Redesigning an antibody against a peptidoglycan binding-like domain

The starting design was an antibody Fv sitting against a mostly helical patch of the peptidoglycan binding-like domain-containing protein from Calditerricola satsumensis. Every structure and every effect on binding described here was computed, not measured in an experiment.

Target sequence, possibly one domain of the protein: MVIDGPLFGYAGVEYRKLVRGDRGSLVVLVQNRLRAAGYYKGSCHGVFDGATEYAVKRFQRAWGLPVTGLIGWQDYVALGLIE

Starting design: VH: EVQLVESGGGLVQPGRSLRLSCAASGFTFSSYDMHWVRQVPGKGLEWVSGINKLGSLTGYVKSVKGRFTISRDNAKNSLYLQMNSLRAEDTALYYCVKLNHDDDDGNYFDSWGQGTLVTVSS VL: DIQMTQSPSTLSASVGDRVTITCRASQSIEDFLAWYQQKPGKAPKFLIYKASKLYRGTPSRFSGSGDGTEFSLTISSLQPDDFATYYCLENYQMPRTFGQGTKVEIK

Co-folded model of the target and the binder:
Amino acid sequence: MVIDGPLFGYAGVEYRKLVRGDRGSLVVLVQNRLRAAGYYKGSCHGVFDGATEYAVKRFQRAWGLPVTGLIGWQDYVALGLIE
Amino acid sequence: EVQLVESGGGLVQPGRSLRLSCAASGFTFSSYDMHWVRQVPGKGLEWVSGINKLGSLTGYVKSVKGRFTISRDNAKNSLYLQMNSLRAEDTALYYCVKLNHDDDDGNYFDSWGQGTLVTVSS
Amino acid sequence: DIQMTQSPSTLSASVGDRVTITCRASQSIEDFLAWYQQKPGKAPKFLIYKASKLYRGTPSRFSGSGDGTEFSLTISSLQPDDFATYYCLENYQMPRTFGQGTKVEIK
């Protein structure tokens, strides 16, 4: 179940699952949050590349999340992008 | 220079509660993840709990999960550990530790307080 | 959980000796390993990160090596200040786990 409720209007962002190869503004937001948390060192270019996937796995391992390398709703909550 | 000063330890009976505090100075507290590590006197080290810089993520070692709650107040530069339902095996020196995110790809405990002693005994 | 096993548990040595402490992980932790030194009554002191990189202020007689599951800390010429207990720590995943420690004591 995707929890996109207040996300539907208040943040101006529609959240979806992100995987390697995805592009766009959601990827930029995730890259910025991973960089601020110390897991991502590249530019926030909006391409979910290998470096982004590695950073996601690092973040997930560090906090006991499922180590999938992709961004689901648990990961969005953990990054402080949704509530 | 980084300073971490723990307080709130003491002697308590099993089943009781304590709240540990750690006053931080010498760095931008809100920029760093914080952790608690404990050590039984004369024994090794055990990671207990961690909290990310935003306070949105926490982690616990299995033996304390559900009994201990880590929290932080970034406005007060303070880290806390609420310890409920204390057991004899929780007896230890509790260290407040700072995680370094700045060097290479690793995250490492680079600064430790001097610890506050918790004794749980009948 | 990852188990970290140090050996030896206790090591007796003289000033000037070359000493090596080993740490084994129960699964690969890549190079996400740190070494700490602890003297009685003091908090642990950070020595080495990323398996082999010296933290600032760590004397150059300390060196670390390893990758995957096998790691070592070497003190090339033991000094009086180096008699202490040494711990490895994996920072690869939660929960983070320490080795049980190696006490280096005077022979």

Numbering runs sequentially along each chain. Antibody residues are marked heavy or light, and all others belong to the target.

In CDR-H2, heavy Asn52 rested against Trp63, and heavy Leu57 against Phe59, Trp63 and Ala78. In CDR-H3, heavy Asp105 formed a salt bridge with Lys41 and a backbone hydrogen bond to Arg58, which also met light Phe32. Light Tyr92 and light Gln93 leaned on Arg61, the tyrosine adding a hydrogen bond. Light Met94 bonded to Arg61 backbone to backbone and touched Trp63. Each trial altered the best design so far, called the working design.

Trial 1. Serine in place of heavy Asp33, with tyrosine in place of heavy Gly106, was predicted to be affinity-neutral. The serine kept a faint contact with Trp63 but lost one with Tyr39, and the tyrosine, despite its size, only grazed Gly38 and Arg58. Neither change was kept.

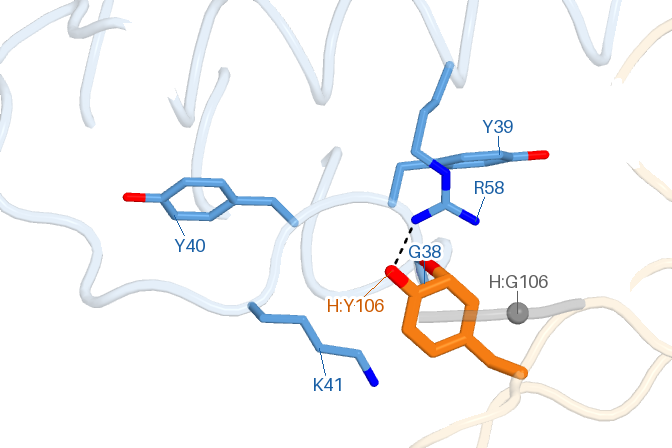
Tyrosine (orange) in place of heavy Gly106 (gray, overlaid on the new pose), with target residues including Gly38 and Arg58 in blue. Each close-up shows one of several predicted models, with close polar atoms joined by dashes; a bond that most other predictions lack is treated as absent in the text.

Trial 2. With glycine in place of heavy Asp105, the modelled interaction benefited. The backbone bond to Arg58 survived, while the salt bridge to Lys41 and the hydrogen bond from light Tyr92 to Arg61 disappeared. Lys41 instead bonded to the backbone of heavy Asp103, so glycine's flexibility may have let the loop settle more comfortably. The change entered the working design.

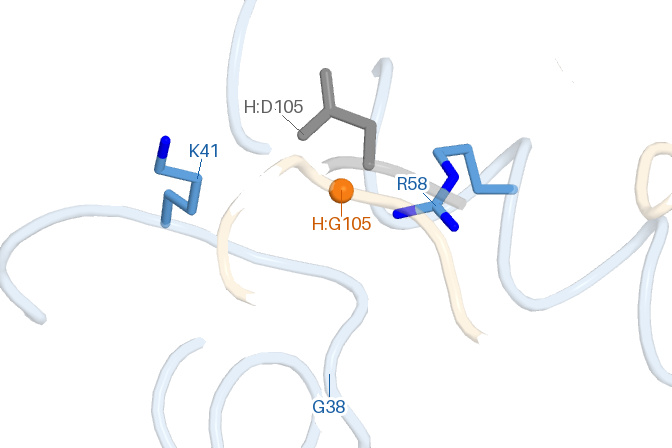
Glycine in place of heavy Asp105, with Gly38, Lys41 and Arg58.

Trial 3. Lysines in place of heavy Asn52 and light Tyr92 appeared highly detrimental to predicted binding. The old residues had rested on Trp63 and Arg61, respectively, but the variant could not be placed reliably on the target. No contacts could show which lysine mattered, and both were dropped.

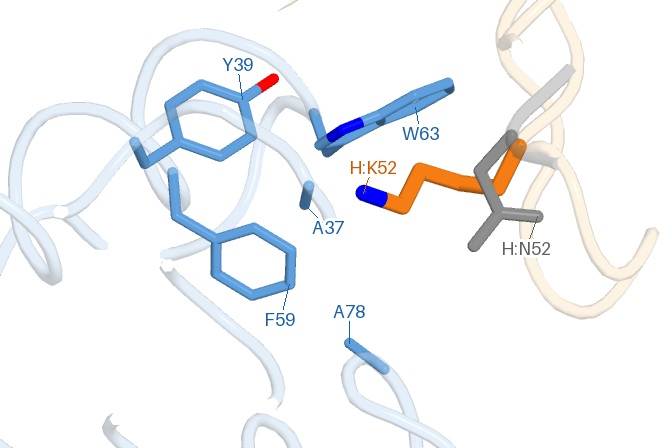
Lysine in place of heavy Asn52, overlaid on the earlier pose, with Phe59, Trp63 and Ala78.

Trial 4. Leucine in place of heavy Asp33 was computed to be strongly affinity-reducing and was discarded. The aspartate had only brushed Trp63, yet the variant had no dependable pose. This spot may need a small or polar side chain.

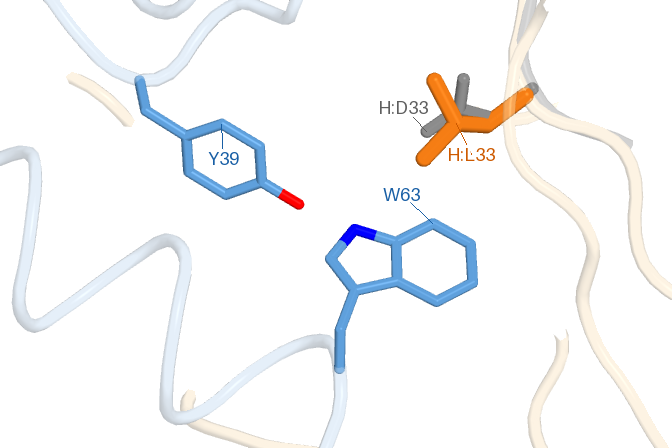
Leucine in place of heavy Asp33, overlaid on the earlier pose, with Tyr39 and Trp63.

Trial 5. With glutamate in place of heavy Leu99 and phenylalanine in place of heavy His101, the predicted interaction improved. Where histidine had skimmed Ala36, phenylalanine lay against Gly38 and Tyr39, and the backbone bond to Lys41 moved from heavy Asp103 to heavy Asp102. Heavy position 99 had no lasting target contact before or after. A flat ring plausibly suits the exposed backbone at Gly38, though the glutamate could have helped indirectly. Both changes were kept.

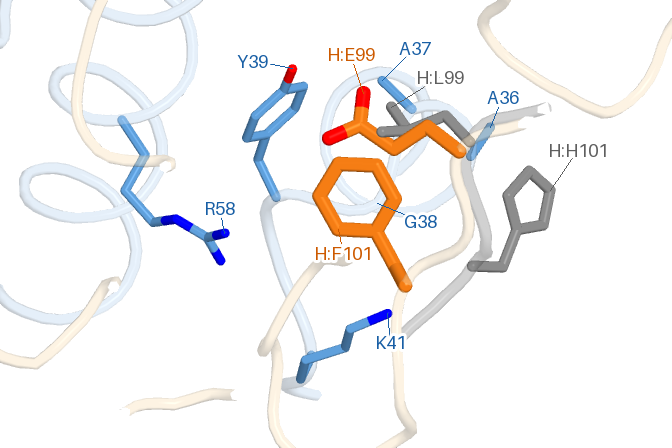
Phenylalanine in place of heavy His101 and glutamate in place of heavy Leu99, with Ala36, Gly38 and Tyr39.

Trial 6. Leucine in place of heavy Gly50, with histidine in place of heavy Asn52, appeared very harmful to modelled binding. The glycine had grazed Trp63 and the asparagine had rested on it, but no trustworthy pose emerged afterward. Together the larger residues may have crowded the tryptophan. Neither was retained.

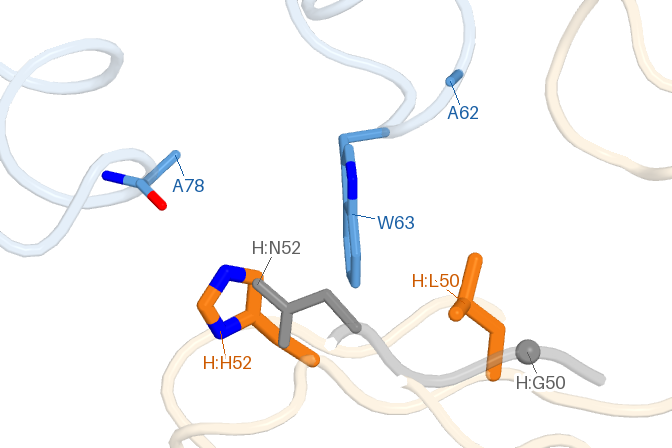
Histidine in place of heavy Asn52 and leucine in place of heavy Gly50, with Ala62, Trp63 and Ala78.

Trial 7. Asparagine in place of heavy Phe101, with phenylalanine in place of light Tyr92, was predicted to be affinity-reducing. The light-chain ring still met Arg61. The asparagine traded packing against Gly38 and Tyr39 for contact with Ala37 and a hydrogen bond to the Ala36 backbone. Further bonds linked heavy Asn107 to Tyr39 and the heavy Asp103 backbone to Lys41, but apparently did not compensate. The working design stood.

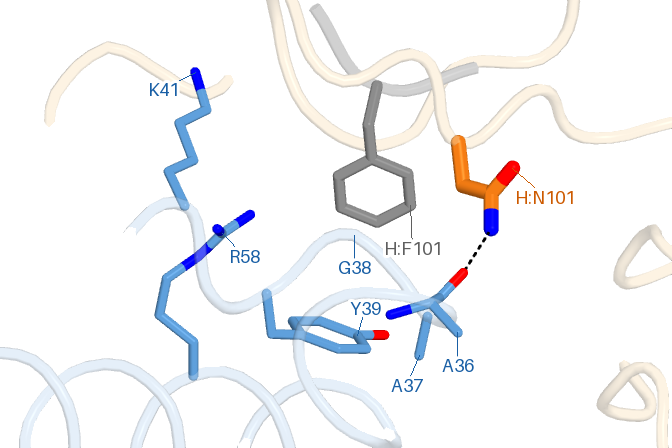
Asparagine in place of heavy Phe101, with Ala36, Ala37, Gly38 and Tyr39.

Trial 8. With arginine in place of heavy Asn52 and valine in place of light Glu30, the computed interaction suffered. Arginine kept Trp63, reached Phe59 and bonded to the Ala78 backbone, while nearby residues added packing. Valine, however, lost the glutamate's salt bridge to Arg61 and its hydrogen bond and packing with Tyr54. Heavy Leu57, heavy Phe101 and heavy Asp102 also shed contacts. Either change could have been responsible, and both were dropped.

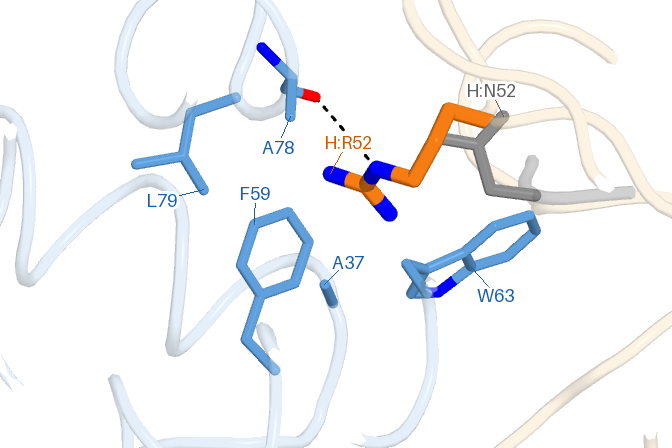
Arginine in place of heavy Asn52, with Phe59, Trp63 and Ala78.

Trial 9. Asparagine in place of heavy Phe101, this time alone, appeared detrimental to predicted binding and was rejected. It only brushed Ala37 and Gly38, where the ring had covered Gly38 and Tyr39. This change could therefore account for the decline in trial 7.

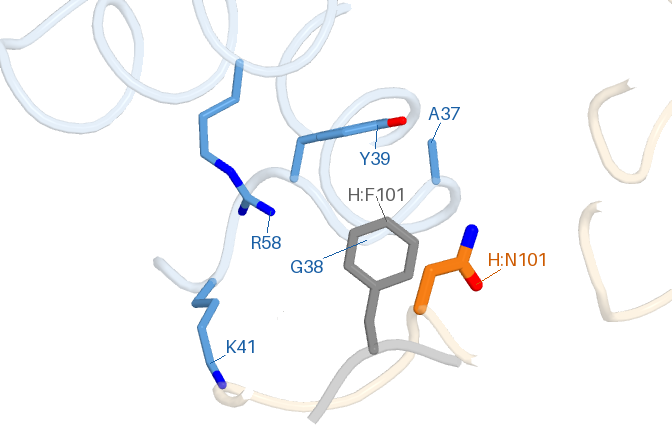
Asparagine in place of heavy Phe101, with Ala37, Gly38 and Tyr39.

Trial 10. Arginine in place of heavy Asp33 was modelled as sharply affinity-reducing and was not kept. Aspartate had made glancing contact with Tyr39 and Trp63, whereas arginine left the pose uncertain. Since serine had been tolerated and leucine had not, limited room seemed a likely reason.

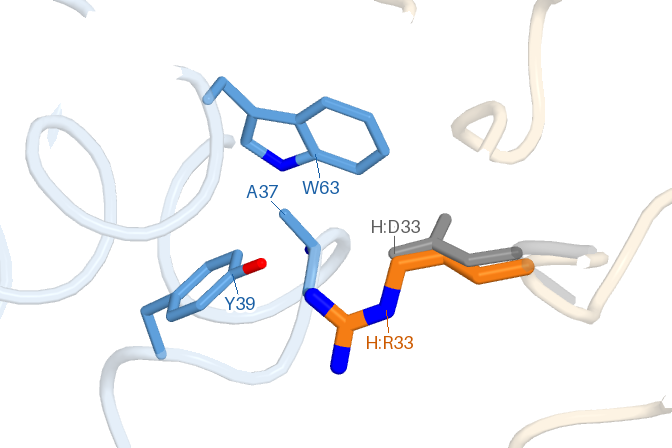
Arginine in place of heavy Asp33, overlaid on the earlier pose, with Ala37, Tyr39 and Trp63.

Trial 11. With proline in place of heavy Leu57 and threonine in place of heavy Asp103, the predicted interaction suffered badly. Proline held Trp63 and Ala78 but not Phe59, and threonine grazed Lys41 as aspartate had. Hydrogen bonds from heavy Lys53 to Ala36 and heavy Asp102 to Lys41 vanished, as did packing between light Glu30 and Tyr54. Proline's rigid backbone may have distorted CDR-H2, though it was not tested alone. The pair was discarded.

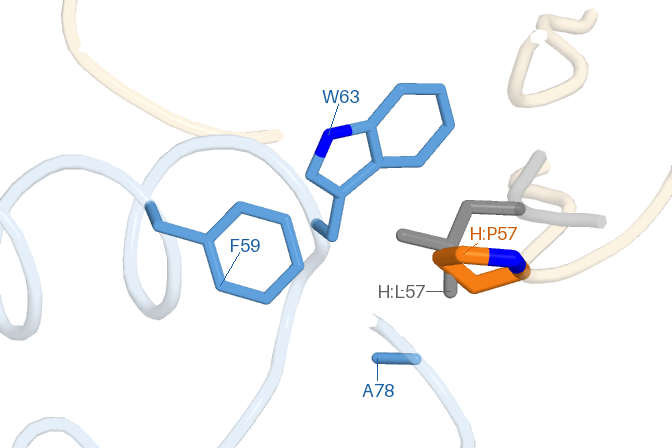
Proline in place of heavy Leu57, with Phe59, Trp63 and Ala78.

Trial 12. Threonine in place of heavy Phe101 appeared severely detrimental to computed binding, so phenylalanine stayed. Packing against Gly38 and Tyr39 gave way to faint contact with Gly38 and Lys41. Light Met94 gained Ala62, while light Glu30 stopped packing against Tyr54. Losing the ring probably hurt again, but the contacts did not clearly explain why threonine fared worse than asparagine.

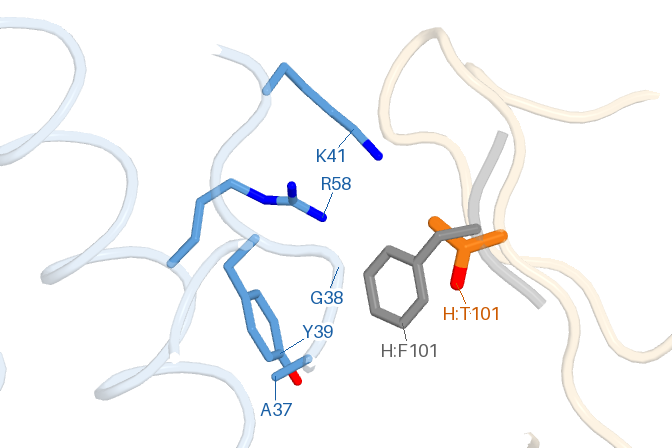
Threonine in place of heavy Phe101, with Gly38, Tyr39 and Lys41.

Trial 13. Alanine in place of heavy Leu57, with histidine in place of heavy Asn107, was predicted to be affinity-enhancing. Alanine gave up Phe59 but kept Trp63 and Ala78. Its small size may have let the loop approach, since heavy Asn52 now bonded to the Ala78 backbone and heavy Ser56 pressed against that residue. Where asparagine had skimmed Arg58, histidine covered Gly38 and Tyr39 and bonded to the Gly38 backbone. Heavy Phe101 exchanged Tyr39 for Ala37, and heavy Asp102 released Lys41. Both changes were carried forward, their separate contributions unknown.

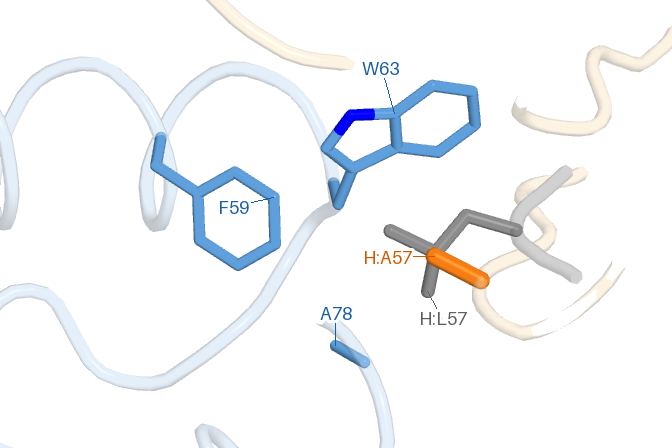
Alanine in place of heavy Leu57, with Phe59, Trp63 and Ala78.

Trial 14. With histidine in place of heavy Ala57 and lysine in place of light Tyr92, the modelled interaction weakened. Histidine added contact with Leu65 and a bond to the Trp63 backbone, and light Arg96 bonded to the Ala62 backbone. Lysine still lay against Arg61 but brought a positive charge beside it. Repulsion there, or the histidine's bulk, may have outweighed the gains. Neither change was kept.

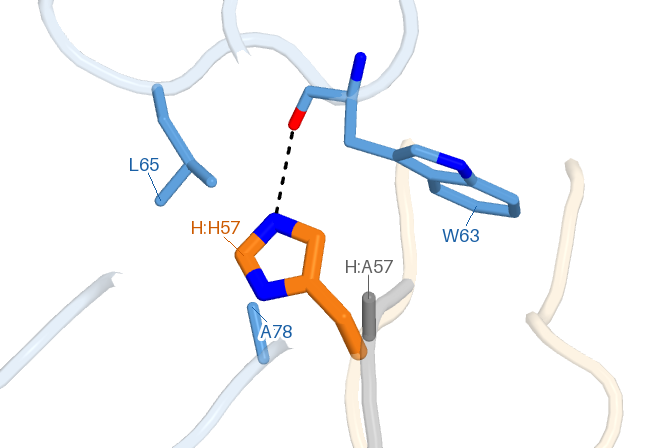
Histidine in place of heavy Ala57, with Trp63, Leu65 and Ala78.

Trial 15. Glutamine in place of heavy Asp104, with asparagine in place of light Tyr92, appeared inconsequential for predicted binding. Glutamine brushed Lys41 as aspartate had. Asparagine only grazed Arg61 and Ala62, suggesting that the tyrosine's packing against Arg61 was dispensable. The working design was unchanged.

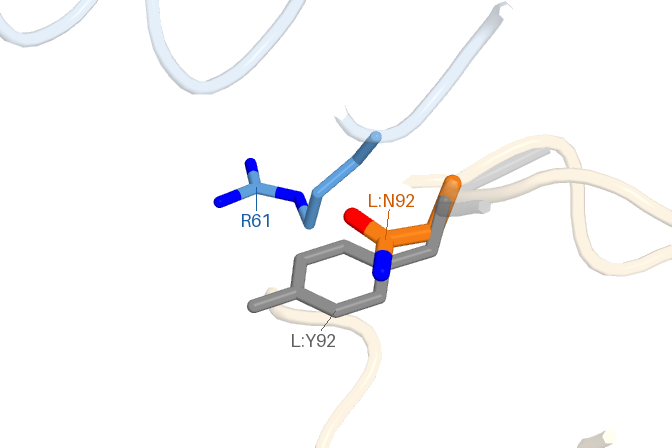
Asparagine in place of light Tyr92, with Arg61.

Trial 16. Lysine in place of light Gln93, with alanine in place of light Met94, was computed to be affinity-neutral. Lysine still leaned on Arg61. Alanine lost contact with Trp63 and Gly64 but preserved the backbone bond to Arg61, which may have mattered more than the side chain. The changes were not adopted.

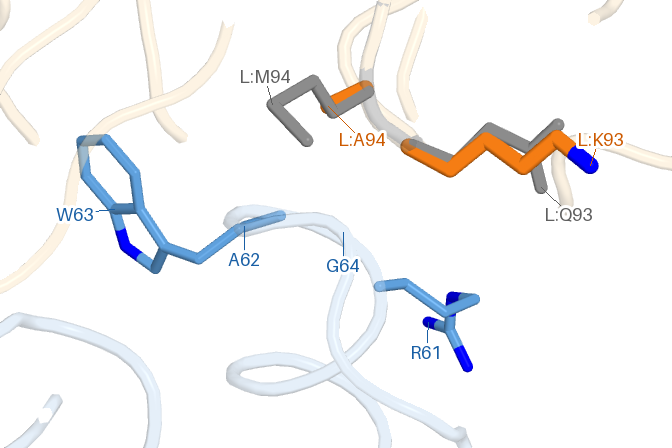
Alanine in place of light Met94 and lysine in place of light Gln93, with Arg61, Trp63 and Gly64.

The best design came from trial 13 and was predicted to bind far better than the start. Its changes were all in the heavy chain: Ala57, Glu99, Phe101, Gly105 and His107.

Final design: VH: EVQLVESGGGLVQPGRSLRLSCAASGFTFSSYDMHWVRQVPGKGLEWVSGINKLGSATGYVKSVKGRFTISRDNAKNSLYLQMNSLRAEDTALYYCVKENFDDDGGHYFDSWGQGTLVTVSS VL: DIQMTQSPSTLSASVGDRVTITCRASQSIEDFLAWYQQKPGKAPKFLIYKASKLYRGTPSRFSGSGDGTEFSLTISSLQPDDFATYYCLENYQMPRTFGQGTKVEIK

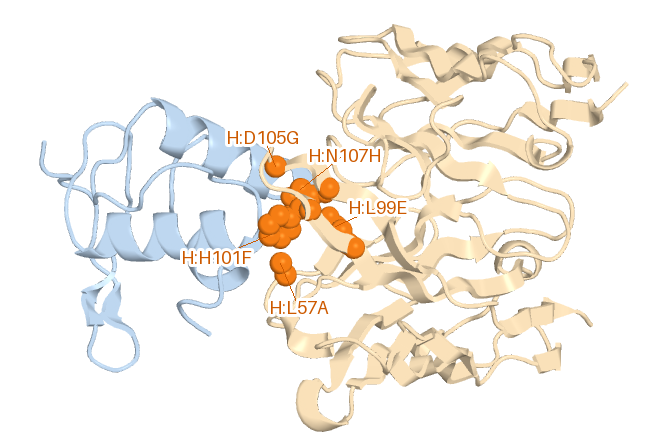
The final complex, with the target pale blue, the antibody pale orange and the changed side chains as orange spheres.

Along the target's Ala37, Gly38 and Tyr39, the predictions favored rings: heavy Phe101, the best-supported side chain, and heavy His107, which also bonded to the backbone. They preferred flexible heavy Gly105, with its backbone bond to Arg58, over a salt-bridging aspartate. Around Trp63 and Ala78 they favored compact residues, namely heavy Asn52, heavy Ser56 and heavy Ala57, with heavy Lys53 bonding to the Ala36 backbone. Polar light Glu30 bonded to Tyr54, aromatic light Phe32 met Arg58, and light positions 92 to 94 held Arg61 while tolerating several side chains.

The predictions argued against leucine or arginine at heavy position 33 and small polar residues at heavy position 101. Less certainly, because these changes came in pairs, they disfavored extra bulk at heavy positions 50 and 52, proline or histidine at heavy position 57, valine at light position 30, and lysine at light position 92, next to the charge of Arg61.